Student: Integration host factor subunit alpha, part of a DNA-bending protein, offers greasy side chains interspersed with charged ones. How does a minibinder cover the former while accommodating the latter?

The target, from Roseobacteraceae: MSDKTLTRMDLSEAVFREVGLSRNESAELVESVLQHMSDALVRGEQVKISSFGTFSVRDKAARIGRNPKTGEEVPIQPRRVLTFRPSHLMKERVAEGNKS

The starting binder: SELKLIAILLSLLAEEMKKMGADKDPVLLMVILTLETFTAVINGDKKKARRVAKKLIAAVEKQRGDDDDEATREFLATLRQIQ

Co-folded model of the target and the binder:
């Protein structure tokens, strides 16, 4: 396989073959799935993408922190914090990229 | 291949999130940057991967502050390897 770039059309074609929807219906389904995944991330829900990794967005409560430069106490407002845990495959790809 | 399919998915997801205005939220912008960083890594675009990863590292470090957790340490270590 000389062409290693996949497109939205390639995903839609796979849906067409596996589910038996028309090409237009398959494209609409792919858009719907992407929209659903996007909505979940926007809502801060955990999203696992197979072979890529897992996003977690957590709400952290307000607390009293300490300015590391001055030692003074400062209020820390409630916040959302992102964590991402890469899959093994992604860690390997990163390591391979570093070895020119 | 599986990596190419993943790159397409990541790119499309990042674009859809931008259409929804998610880039206005600093935390969700970091999600978009993560998607873009790894898309560039898979595609072999080292210059873009380094540039976006640098922005992402700065944002993650600022967000974590003095908090310490293993997932964040591991994520930063991975991003620094891209540098």

Tutor: Each candidate tries an answer by changing the running best. All structures and binding outcomes here are computed, not measured.

Student: Binder Leu12, in helix 1, rests against target Arg8, Leu11 and Leu34, and Ala71, in helix 4, against target Thr83. Would you expect L12R with A71V to help engagement?

Tutor: No, predicted engagement seems unaffected, so the start remains the running best. The pose shifts, the arginine finds no stable partner, and the valine only grazes the target.

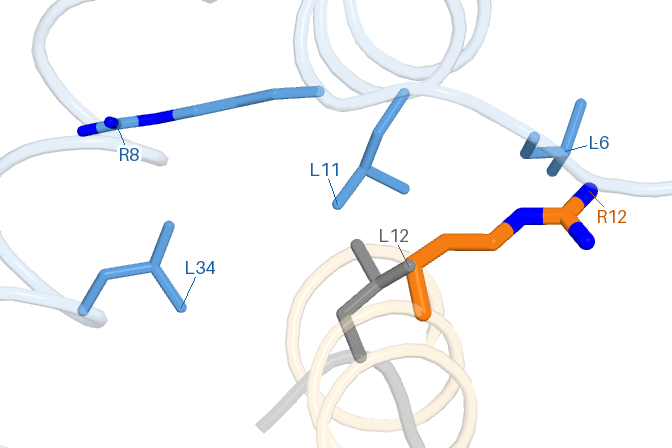
L12R beside target Leu6, Arg8, Leu11 and Leu34, with the old side chain gray, the new one orange and target residues blue. In every panel, a dashed line is a polar contact in that particular model; some don't hold up in repeat predictions, and the text doesn't count them.

Student: Binder Leu9 only brushes target Leu34, Met37 and Ile49, while Val31, in helix 2, meets target Leu41, Phe55 and Leu82. Does L9F with V31I disrupt association?

Tutor: No, association is predicted to improve, and this becomes the running best. The phenylalanine nestles among target Leu11, Val33, Leu34, Met37 and Ile49; the isoleucine keeps valine's partners. The ring probably fills spare hydrophobic space, though neither change is tried alone.

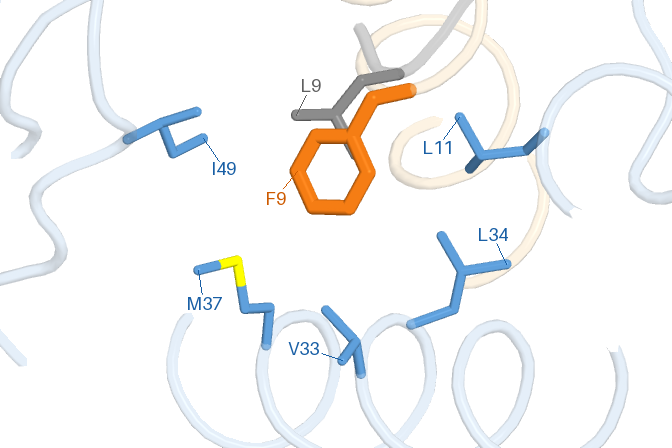
L9F with target Leu11, Val33, Leu34, Met37 and Ile49.

Student: Binder Ile8 touches target Leu6 and Leu11, and Asp66, in a loop, pairs with target Arg63. If we introduced I8L and D66S, should we expect improvement?

Tutor: No, expect no meaningful change, so neither is kept. Leucine makes similar contacts, adding target Asp10, while serine gives up a salt bridge that appears dispensable.

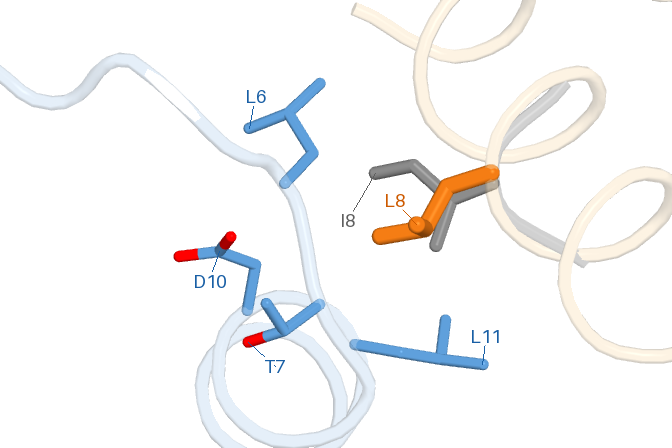
I8L with target Leu6, Thr7, Asp10 and Leu11.

Student: Binder Lys46, in helix 3, hydrogen-bonds to target Ser100 and the Gly97 backbone. Would you expect K46T to help?

Tutor: No, modelled engagement stays level, and lysine remains. Threonine loses both bonds, which may be worth little at the target's chain end.

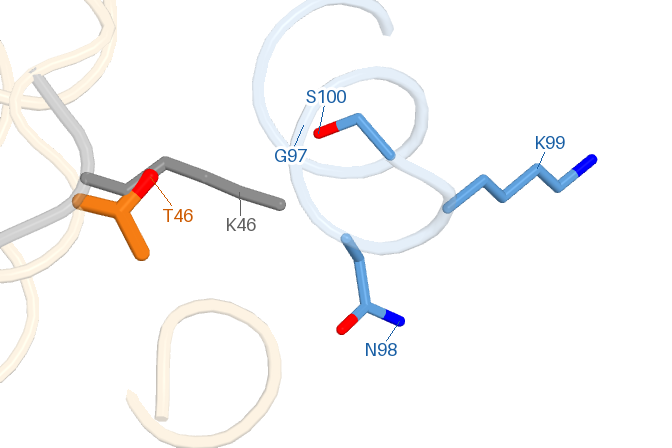
K46T near target Gly97, Asn98, Lys99 and Ser100.

Student: Binder Phe38 sits among target Phe52, Phe84, Met90 and Val94, and Val41 lies against target Arg93 and Val94. Does F38P with V41L disrupt association?

Tutor: No, predicted association is unaffected, and the running best stands. Proline retains only target Phe52 and Met90, and leucine scarcely reaches Val94. Proline also tends to strain helices, so the contacts don't explain this tolerance.

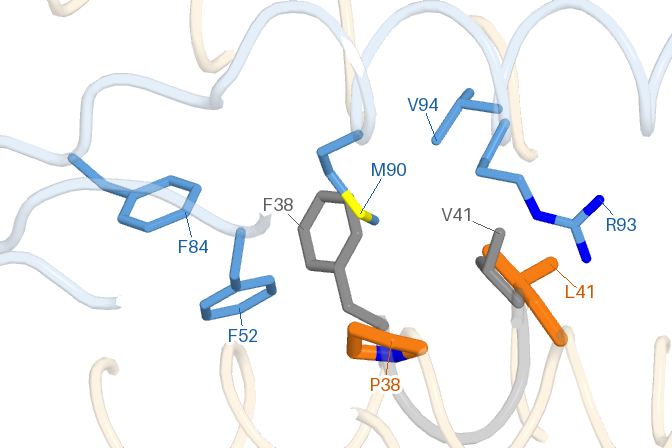
F38P and V41L with target Phe52, Phe84, Met90, Arg93 and Val94.

Student: Binder Lys19 lies near the similarly charged target Arg8, and Thr34 contacts target Phe55 and Phe84. Should we expect improvement from K19D with T34M?

Tutor: No, expect a steep decline; both are dropped. Aspartate finds no lasting partner, while methionine adds target Leu82. Elsewhere, binder Glu74 loses its salt bridge to target Arg85. Methionine may crowd the interface, or aspartate may weaken helix 1, but their effects can't be separated.

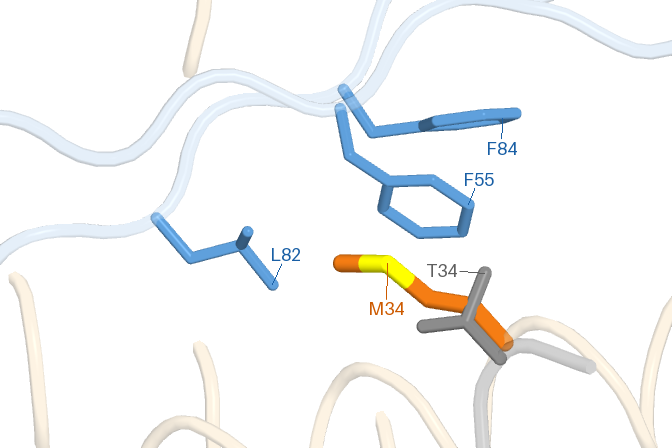
T34M with target Phe55, Leu82 and Phe84.

Student: Binder Met20 lies across target Ser38, Asp39 and Val42. Would you expect M20K to help engagement?

Tutor: Yes, it should help, by the predictions, and it joins the running best. Lysine still touches target Val42, but adds a salt bridge to Asp39 and hydrogen bonds to Gln35 and Ser38. It probably suits this mixed patch by offering both a greasy stem and a charged tip.

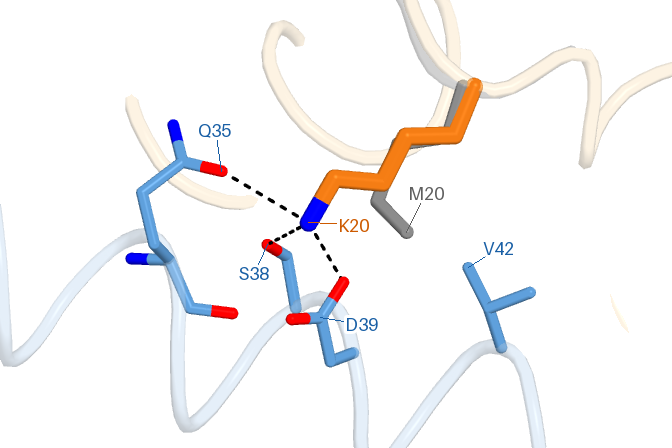
M20K with target Gln35, Ser38, Asp39 and Val42.

Student: Binder Leu28 touches target Val42, and Phe75 touches target Phe84. Does L28N with F75W disrupt association?

Tutor: No, computed association is about the same, and neither is adopted. Asparagine bonds to the backbone of target Val42, and tryptophan spreads onto Leu82 and Thr83. Binder Lys20 loses some contacts, perhaps offsetting those gains.

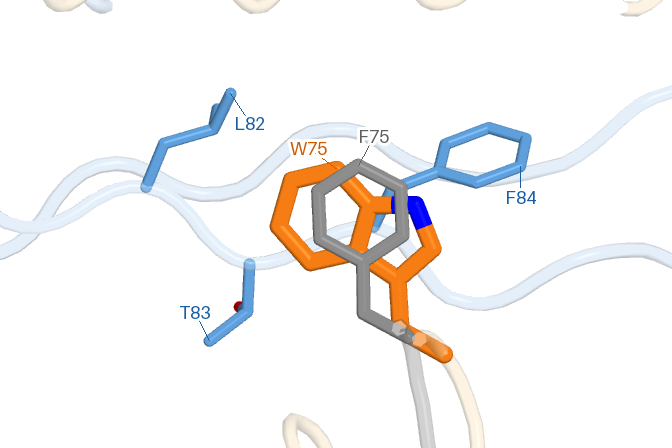
F75W with target Leu82, Thr83 and Phe84.

Student: Binder Leu10 leans on target Phe52. If we introduced L10N, should we expect improvement?

Tutor: No, expect a decline, so leucine stays. Asparagine still meets target Phe52, but binder Phe9 loses target Ile49. A polar amide is probably a poor cover for that aromatic ring.

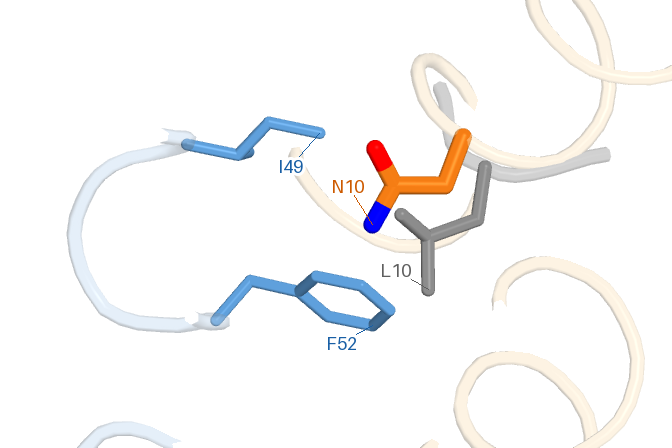
L10N with target Ile49 and Phe52.

Student: Binder Ile42 contacts target Met90 and makes a backbone hydrogen bond with target Arg93. Would you expect I42Q to help?

Tutor: No, predicted engagement seems unaffected, and isoleucine stays. Glutamine leaves target Met90 to lie against and hydrogen-bond with Arg93, apparently an even trade.

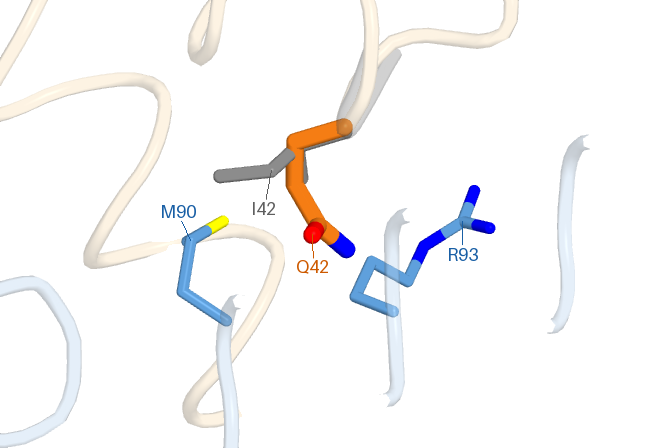
I42Q with target Met90 and Arg93.

Student: Binder Lys20 engages target Gln35, Ser38, Asp39 and Val42, while Val41 meets target Arg93 and Val94. Does K20Y with V41S disrupt association?

Tutor: Yes, the predictions show weaker association, so both are discarded. Tyrosine keeps only a hydrogen bond to target Asp39, and serine hardly reaches its neighbours. Losing lysine's network is the likelier cause, since contact at 41 also loosened in the tolerated V41L candidate, but serine could contribute.

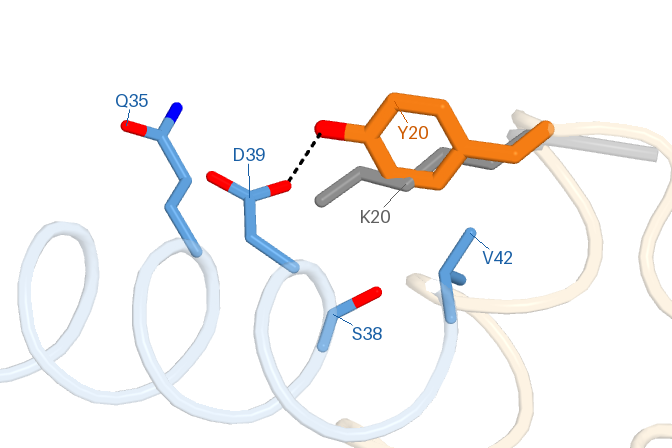
K20Y with target Gln35, Ser38, Asp39 and Val42.

Student: Binder Asp69, in a loop, forms a salt bridge with target Arg58. Should we expect improvement from D69S?

Tutor: No, expect no meaningful change; aspartate stays. Serine hydrogen-bonds to the same arginine and nearby contacts rearrange, suggesting an adaptable loop.

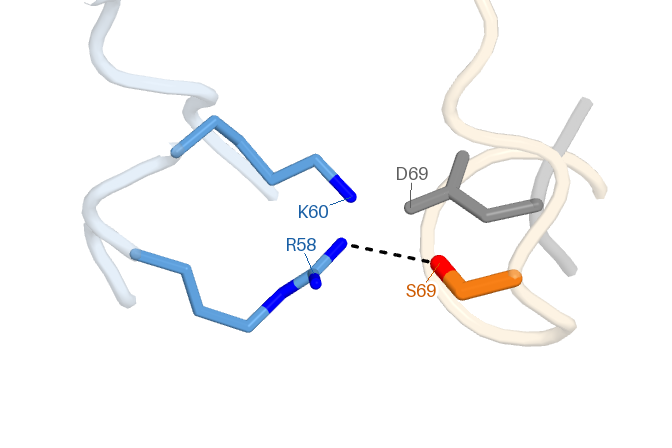
D69S with target Arg58 and Lys60.

Student: Binder Glu15 just skims target Lys4, and Asp25, in a loop, pairs with target Arg80. Would you expect E15D with D25S to help?

Tutor: No, modelled engagement holds steady, and neither carries forward. The new aspartate has no consistent partner, and serine barely reaches the arginine. Water may compete for such charges, limiting their value.

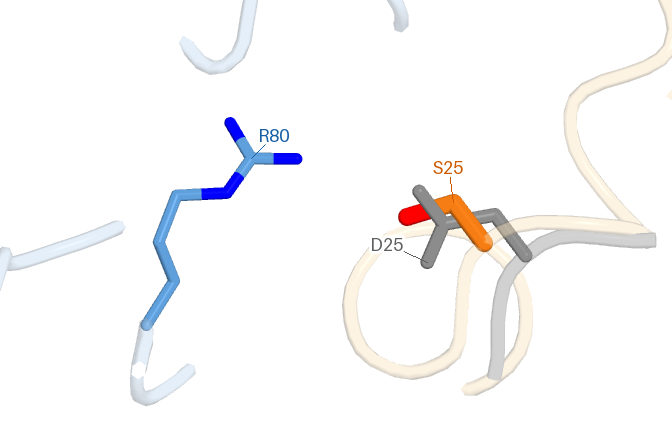
D25S with target Arg80.

Student: Binder Gln63, in helix 3, touches target Val81 and Leu82, bonding to the latter's backbone. Does Q63I disrupt association?

Tutor: No, predicted association is unaffected, and glutamine remains. Isoleucine keeps target Val81, and a backbone hydrogen bond with Arg79 perhaps compensates for losing Leu82.

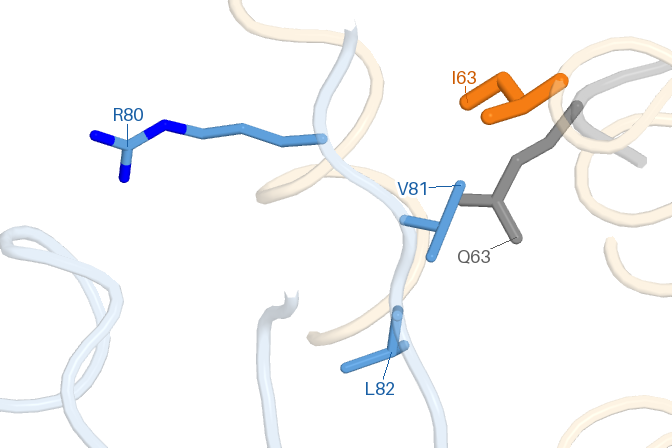
Q63I with target Arg80, Val81 and Leu82.

Student: Binder Glu2 hydrogen-bonds to target Ser51. If we introduced E2A, should we expect improvement?

Tutor: No, expect no meaningful change, so it isn't kept. Alanine makes no lasting contact, suggesting this bond at the helix tip adds little.

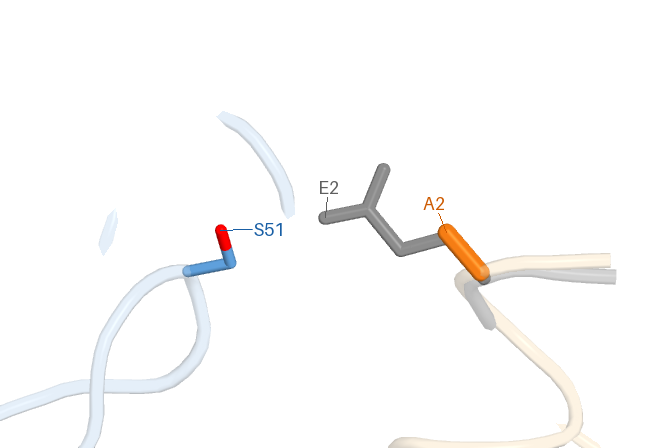
E2A with target Ser51.

Student: Binder Glu2 still bonds to target Ser51, and Gln81, in helix 4, touches target Val94. Would you expect E2K with Q81P to help?

Tutor: No, computed engagement seems unaffected, and the running best stands. Lysine also bonds to target Ser51, while proline trades Val94 for a backbone hydrogen bond with Asn98. Both ends of the binder appear forgiving.

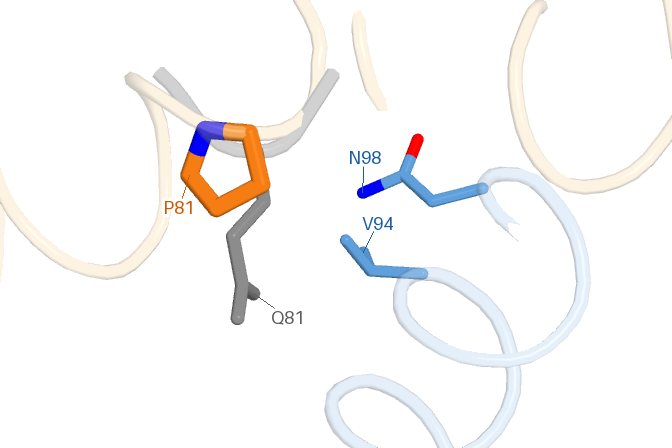
Q81P with target Val94 and Asn98.

Student: Which design is best overall?

Tutor: The one carrying L9F, V31I and M20K, predicted to bind far better than the start, with a confidently modelled interface.

Its sequence: SELKLIAIFLSLLAEEMKKKGADKDPVLLMIILTLETFTAVINGDKKKARRVAKKLIAAVEKQRGDDDDEATREFLATLRQIQ

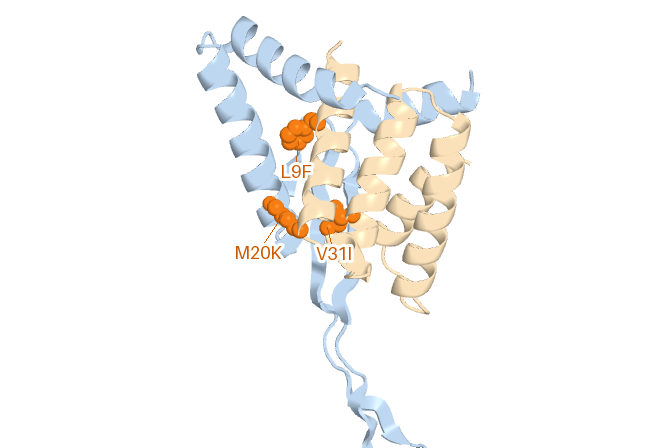
The whole final complex, with the target pale blue, the binder pale orange and side chains that differ from the start as orange spheres.

Student: So what does this target want from a binder?

Tutor: The predictions favor hydrophobic coverage from helices 1 and 2: binder Phe9 in the pocket around target Leu34, Met37 and Ile49, with Ile31 against target Leu41, Phe55 and Leu82, changes supported only as a pair. They favor nonpolar binder Leu10 on target Phe52, and long, positive binder Lys20 beside target Asp39, Gln35 and Ser38. The tested loop salt bridges and hydrogen bonds at the binder's ends seem to matter little. Avoid asparagine at binder position 10, K20Y with V41S, and especially K19D with T34M.